Q: The target is UPF0102 protein THIX_20807 from Burkholderiales.

Target sequence: MEDVGDMRQDPAKAATRPPGQVGALAEDAAWNYLQRQGLQLVERNYRVRGGEIDIIARDSKGPLVFVEVRARASAAFGGASASVDARKRARILLAARHYLMRFPGEMACRFDVVAIEGGQLHWIRDAFDADG

Starting minibinder: MTEKEIMEELTKEFAEAARETYSPEDAEEAIAVFKVYLQNVAESAKEQLAKRGDLSEEEKQEIKEERIIALGKKLIESPRELKAQ

Structure prediction before any mutation:
Amino acid sequence: MEDVGDMRQDPAKAATRPPGQVGALAEDAAWNYLQRQGLQLVERNYRVRGGEIDIIARDSKGPLVFVEVRARASAAFGGASASVDARKRARILLAARHYLMRFPGEMACRFDVVAIEGGQLHWIRDAFDADG
Amino acid sequence: MTEKEIMEELTKEFAEAARETYSPEDAEEAIAVFKVYLQNVAESAKEQLAKRGDLSEEEKQEIKEERIIALGKKLIESPRELKAQ
């Protein structure tokens, strides 16, 4: 019989939300797609107080790409696929600002969304800018 | 069995597992994501196999279908493993 203590020393499994849920599957599907498109992984599930970023990647020698992954059961044309509400954008921007502090100078970046809806994936490049 | 039929059958199996594991809303979201995952696997296999001029089209299709089934079944086991843990 498996013991509930199996989460003991896996920091990825001890995050603020349970790992291995639908969100983790969606992030894996999104990363699999982005990797095939030529992006290089920098980090996943970057978290700071008040903010988080699902995927941080790099477009070859180009900018850092901060990616938000969204999934819904059905296609929601009513603005769900491409848009990220203002609160979520603020959380992503906060985390990105903290991440960028590790670089000594200015680092080019962009913010993308991968929306998975109704069994289809949509990669929206430059989905929003740092001003919102 | 066509590739489409293989994906539909895998999706049906995944849906049964997901509906036993997650809330109704989460299960339907997981099913949508699983379909994208299978499409990703199929496209990756197609791209890799296009470079194999030494393989017949029949051989390429068989390999692609095997990869779709293998990876699809791995994901199907994921919800069951999470539930058992």
């Amino acid at each position: 019989m498996e013991d509930v203590g199996d989460m003991r020393q896996d920091p990825a499994k001890a995050a603020t939300r349970p790992p291995g849920q639908v969100g983790a599957l969606a992030e894996d599907a999104a990363w699999n797609y982005l990797q095939r498109q030529g992006l290089q992984l920098v980090e996943r599930n970057y978290r700071v107080r008040g903010g988080e970023i699902d995927i941080i990647a790099r477009d070859s020698k180009g900018p850092l790409v901060f990616v938000e992954v969204r999934a819904r059961a059905s296609a929601a044309f009513g603005g769900a696929s491409a848009s990220v509400d203002a609160r979520k954008r603020a959380r992503i921007l906060l985390a990105a600002r903290h991440y960028l502090m590790r670089f000594p100078g200015e680092m080019a970046c962009r913010f993308d969304v991968v929306a998975i809806e109704g069994g289809q994936l949509h990669w929206i490049r430059d989905a929003f800018d740092a001003d919102g | 069995m066509t590739e489409k039929e293989i994906m539909e059958e895998l999706t049906k199996e995944f849906a049964e597992a997901a509906r036993e594991t997650y809330s109704p809303e989460d299960a339907e979201e997981a099913i949508a994501v699983f379909k994208v995952y299978l499409q990703n696997v199929a496209e990756s296999a197609k791209e890799q196999l296009a470079k194999r001029g030494d393989l017949s089209e029949e051989e390429k299709q068989e390999i692609k279908e095997e990869r779709i089934i293998a990876l699809g079944k791995k994901l199907i086991e994921s919800p069951r493993e999470l539930k058992a843990q």

A: All structures here are computed, so every effect on binding is a prediction rather than a measurement.

Q: What do the binder mutations V36L and L82A do?

A: The modelled interface deteriorates. Binder V36 sits in helix 2 against target I116, G119, Q120 and L121, while L82 only grazes target Q21. Leucine may be too long for valine's place, but the variant has no reliable pose to show it. The starting design remains the baseline.

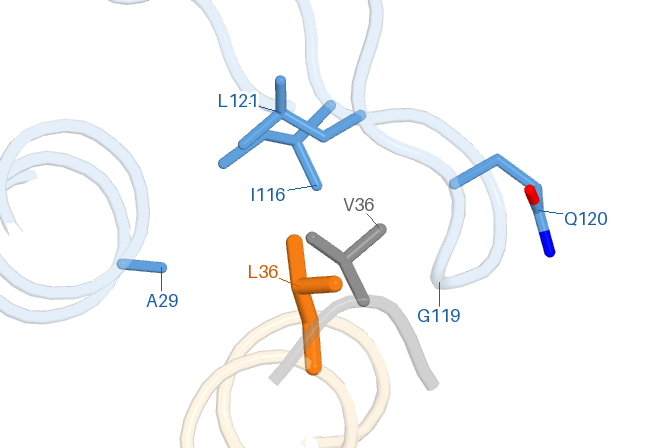
V36L beside target A29, I116, G119, Q120 and L121, with the old side chain gray, the new one orange and target residues blue. Only one of the repeated predictions is pictured each time, with dashes for its possible hydrogen bonds; the description keeps to bonds found in a majority of the models.

Q: What about V36Q with E47Q?

A: The predicted effect is strongly negative, so both are dropped. Glutamine puts a polar group at a largely hydrophobic contact, and neutralizing binder E47 removes the charge behind its salt bridge with target R36. Either could matter, and the new pose is uncertain.

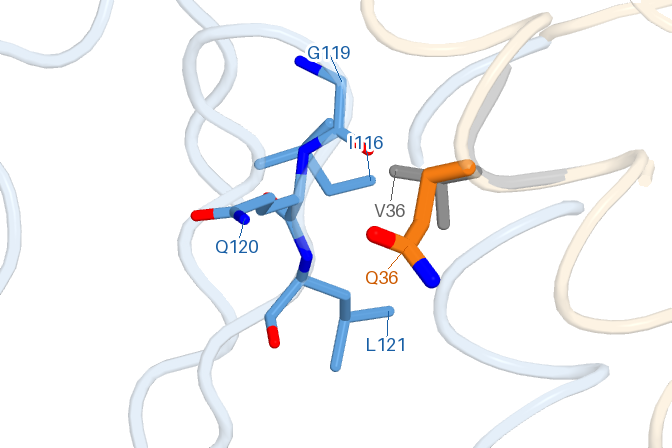
V36Q, laid onto the earlier pose, with target I116, G119, Q120 and L121.

Q: And Y22G with V36L?

A: The modelled interface deteriorates, and the baseline stays. Binder Y22, in a loop, rests on target Q21 and V22, and glycine has no side chain to offer them. With V36L also present and no dependable pose, the cause is unresolved.

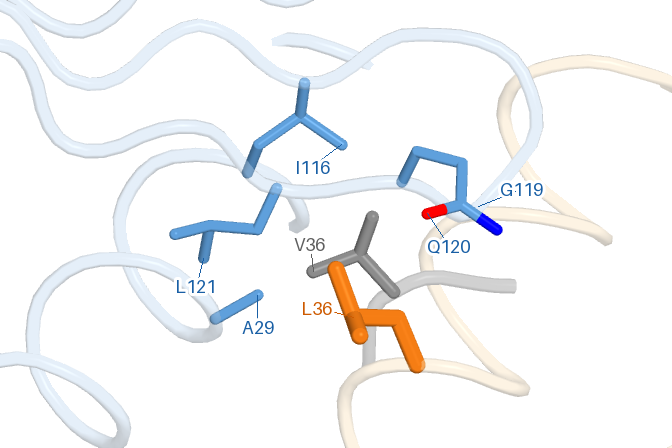
V36L near target A29, I116, G119, Q120 and L121.

Q: How do E29K and S44A fare?

A: The modelled interface improves, and both enter the baseline. Binder E29 lay against target A71 and R72; lysine keeps the R72 contact, presumably through its long carbon chain. Binder residue 44 just brushes target R36 either way. Alanine may stabilize helix 2, but the contacts don't explain the gain.

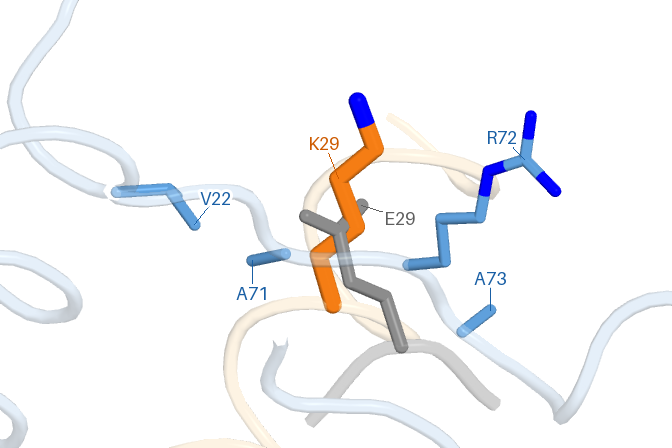
E29K with target V22, A71, R72 and A73.

Q: What happens with K35T and K74M?

A: Their predicted effect is negative, and neither is kept. Binder K35 lies against target G119, while K74 has no lasting target contact. Threonine is shorter and less suited to a helix, a possible cause that the uncertain pose cannot confirm.

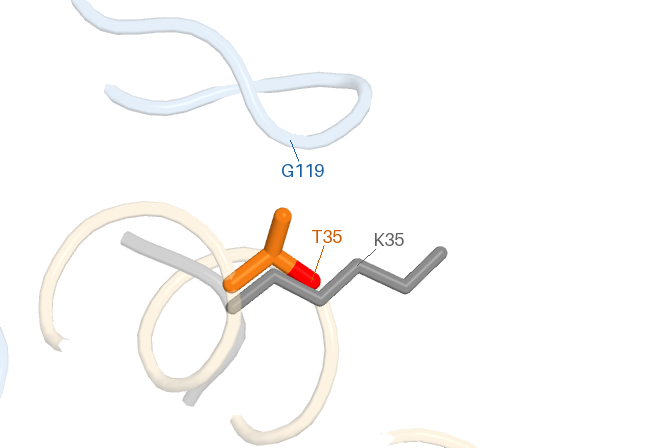
K35T beside target G119.

Q: What about A32N and L71S?

A: The predicted effect is positive, and both carry forward. Binder A32 touched only target G118. Asparagine lies along target E117, G118 and G119 and hydrogen-bonds to the backbone of R72 and G119. An amide suits exposed backbone, making it the likelier contributor, though untested alone; binder residue 71 makes no steady contact. The pose shifts: binder K29 gains target A73, binder V36 leaves G119, and binder Y37 leaves target D28 and A29.

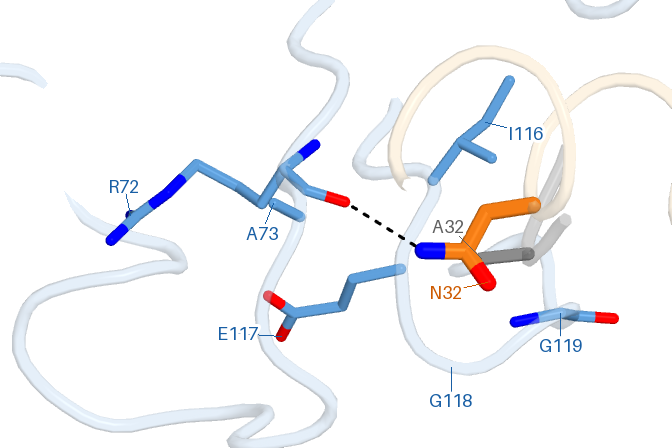
A32N among target R72, A73, I116, E117, G118 and G119.

Q: What does Q39R do alone?

A: The predicted effect is about neutral, so the baseline keeps Q39. Both side chains hydrogen-bond to the backbone of target G119, so the added charge seems to offer little. The pose shifts, bringing binder L75 onto target L25.

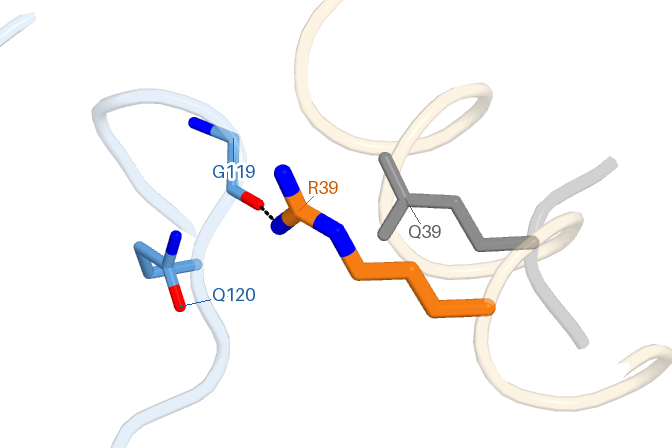
Q39R near target G119 and Q120.

Q: And R80D?

A: The modelled interface is essentially unchanged, and R80 stays. This helix 3 position only skims target Q21 with either residue, which may be why reversing its charge matters so little.

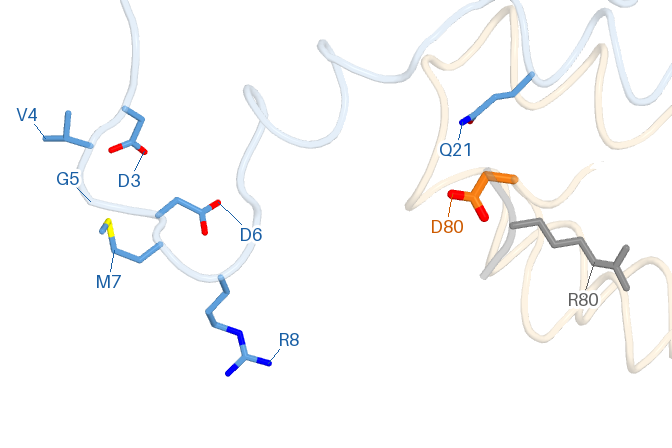
R80D with target Q21 and the stretch from D3 to R8.

Q: How does Y37I fare?

A: The modelled interface improves, and the mutation joins the baseline. Binder Y37 had no stable contact left, whereas isoleucine packs against target A29. The pose shifts, and binder N32 gains a hydrogen bond to the backbone of target A73. A smaller hydrophobic side chain may let helix 2 settle better.

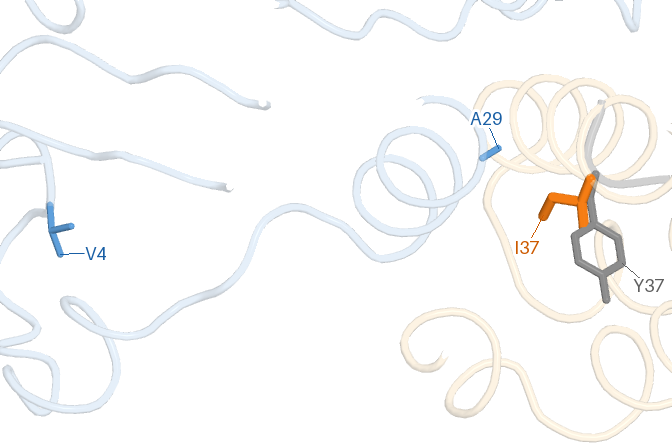
Y37I with target V4 and A29.

Q: What about P79A with K83R?

A: The predicted effect is positive, so the baseline takes both. Neither helix 3 position holds a contact with the target before or after, leaving the gain unexplained. Replacing proline could steady the helix, but that is conjecture.

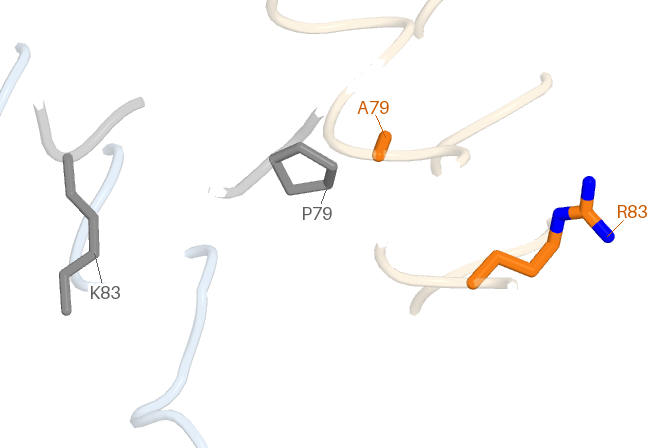
P79A and K83R, with the old binder laid onto the new pose and no target residue close enough to draw.

Q: What comes of K29D and A30W?

A: The modelled interface deteriorates sharply, and both are discarded. Compared with binder K29, aspartate loses target A71 but hydrogen-bonds to the backbone of A73. Tryptophan extends binder residue 30 from target V22 to A26 and A71. The pose shifts, and binder N32 loses target E117 and its bonds to R72 and A73. The bulky ring may be displacing the helix.

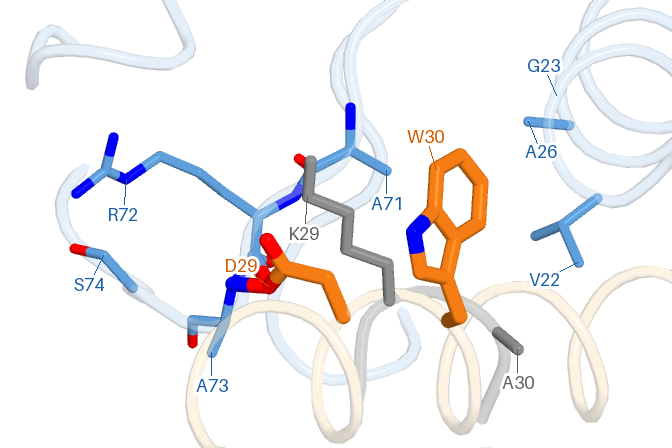
K29D and A30W with target V22, G23, A26, A71, R72, A73 and S74.

Q: And V33Y with L75M?

A: The predicted effect is strongly negative; the baseline stands. Binder V33 nestles against target L25, A26 and I116. Tyrosine also reaches V22 and A71, but binder N32 loses its bonds to target R72 and A73, suggesting crowding. Binder residue 75 only grazes target L25 in either form.

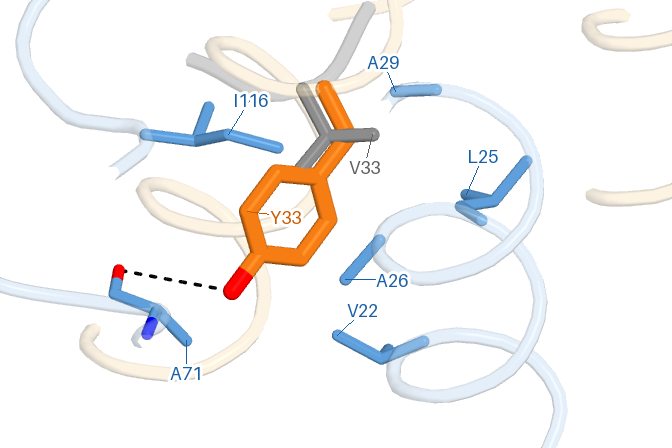
V33Y among target V22, L25, A26, A29, A71 and I116.

Q: What do V33M and V36L do together?

A: The modelled interface deteriorates greatly, so both valines stay. They flank target I116, and longer replacements may overfill that space, though no trustworthy pose emerges.

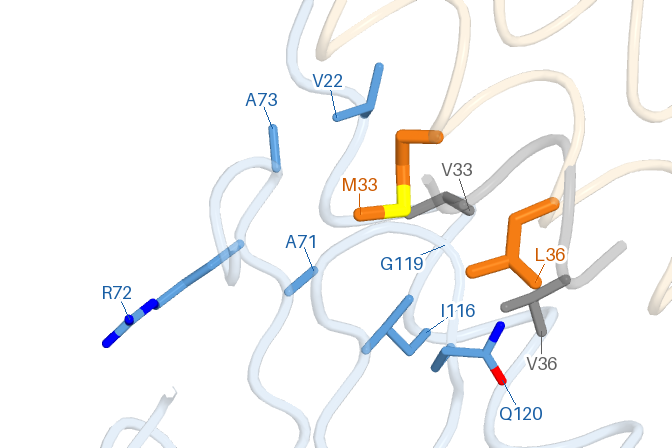
V33M and V36L with target V22, A71, R72, A73, I116, G119 and Q120.

Q: How about D26T and E28T?

A: The predicted effect is roughly neutral, and neither is adopted. The threonines keep the old contacts, binder residue 26 with target V22 and 28 with A73, so the acidic charges seem dispensable. Binder N32 loses its bond to A73 without evident cost.

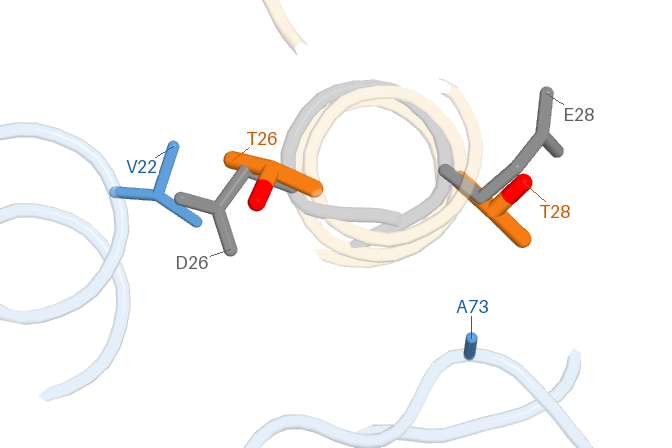
D26T and E28T beside target V22 and A73.

Q: What follows from N40I and E43D?

A: The modelled interface deteriorates, and the baseline holds. Binder N40 hydrogen-bonds to target R36 and the backbone of A29. Isoleucine packs against target A29 and Y33, but its side chain cannot make those bonds, a plausible cost. Binder Q39 also loses its bond to target G119, while binder residue 43 remains marginal to R36.

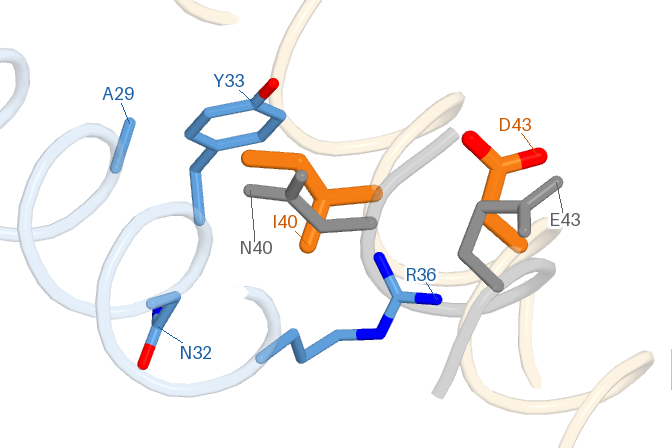
N40I and E43D with target A29, N32, Y33 and R36.

Q: And E43D paired with A44E?

A: The modelled interface holds about level, so neither is kept. Binder A44 scarcely met target R36; glutamate packs against it and hydrogen-bonds to target N32. Binder Q39 loses its G119 bond, perhaps offsetting that. D43 is tolerated here, which points toward N40I in the previous round.

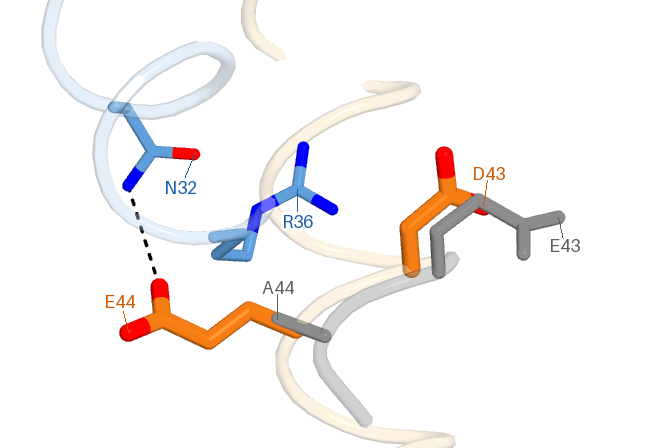
E43D and A44E near target N32 and R36.

Q: What about K29N with V33L?

A: The predicted effect is strongly negative, and both are dropped. Asparagine adds contact with target V22 and a bond to the backbone of A71, which leucine also reaches. However, binder N32 loses target E117 and its R72 bond, and binder K35 leaves G119. The new contacts apparently fail to compensate.

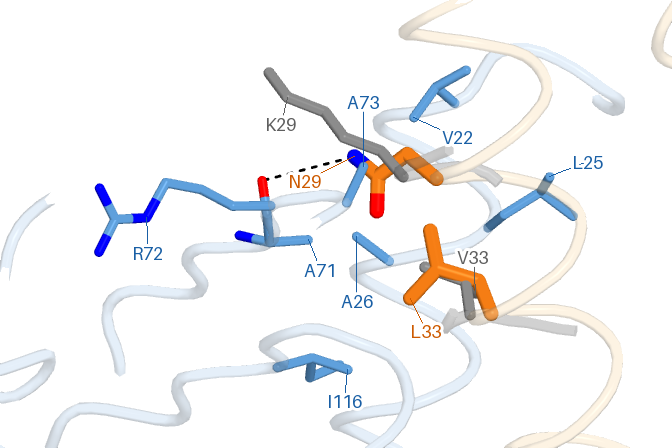
K29N and V33L with target V22, L25, A26, A71, R72, A73 and I116.

Q: What does V33L do by itself?

A: The modelled interface again deteriorates sharply, and V33 stays. Leucine touches the same target L25, A26 and I116, yet binder N32 loses E117 and binder Q39 loses its G119 bond. One extra carbon and different branching seem enough to disturb the fit, consistent with the tyrosine and methionine variants.

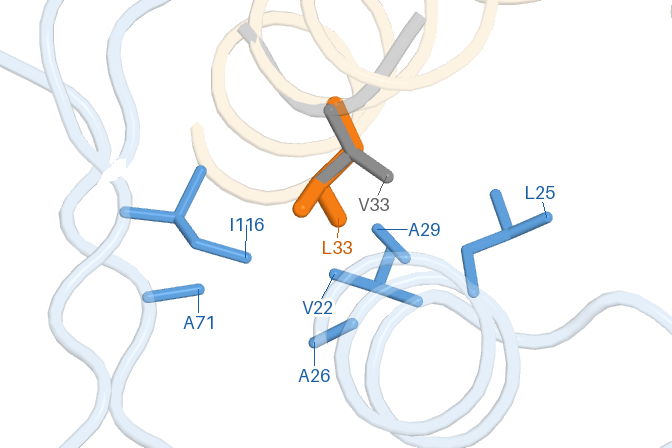
V33L among target V22, L25, A26, A29, A71 and I116.

Q: And E25Q with K29F?

A: Their predicted effect is strongly negative, and neither carries forward. Binder residue 25 loses its faint touch on target A73. Phenylalanine lies against target V22 and A71, abandoning lysine's contacts with R72 and A73, while binder N32 loses E117 and its A73 bond. A rigid ring may follow this surface less well than a flexible chain.

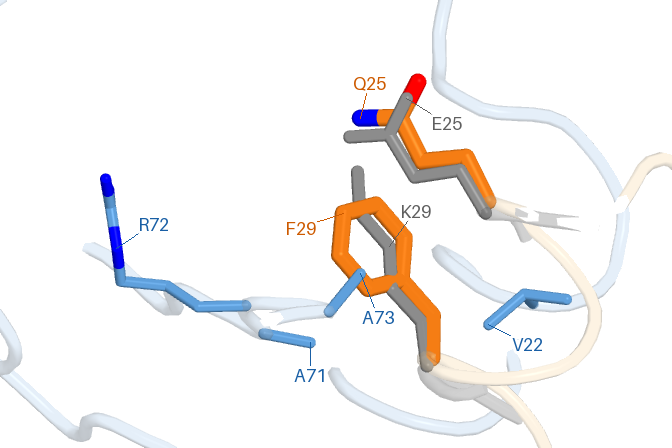
E25Q and K29F with target V22, A71, R72 and A73.

Q: Which design is best overall?

A: The baseline carrying E29K, A32N, Y37I, S44A, L71S, P79A and K83R. Its modelled interface improves greatly on the start and is confidently predicted.

Final sequence: MTEKEIMEELTKEFAEAARETYSPEDAEKAINVFKVILQNVAEAAKEQLAKRGDLSEEEKQEIKEERIIASGKKLIESARELRAQ

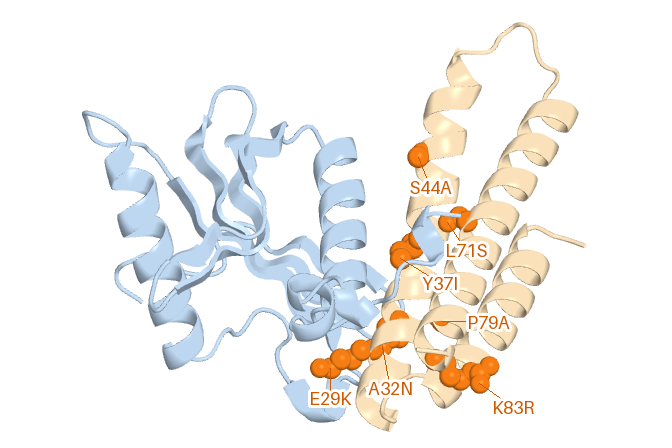
The final complex, with the target pale blue, the binder pale orange and side chains that differ from the start as orange spheres.

Q: What does this target want from a binder?

A: The predictions favor an interface carried by helix 2, with compact hydrophobic side chains at its center: binder V33 against target L25, A26 and I116, and binder V36 against I116, Q120 and L121. Isoleucine is preferred to tyrosine at binder position 37.

Around that center, they favor hydrogen bonds to the target's backbone: binder N32 to R72, A73 and G119, binder Q39 to G119, and binder N40 to A29. Binder N40 and the acidic E47 also engage target R36, while the long, flexible binder K29 and K35 lie along target A71 to A73 and G119, respectively.

The clearest thing to avoid is a larger residue at binder position 33. Replacing V36, K29 or N40, or enlarging A30, also looks unfavorable, though those mutations only appear in pairs. Extra contacts tend not to help the modelled interface when they cost the existing hydrogen bonds.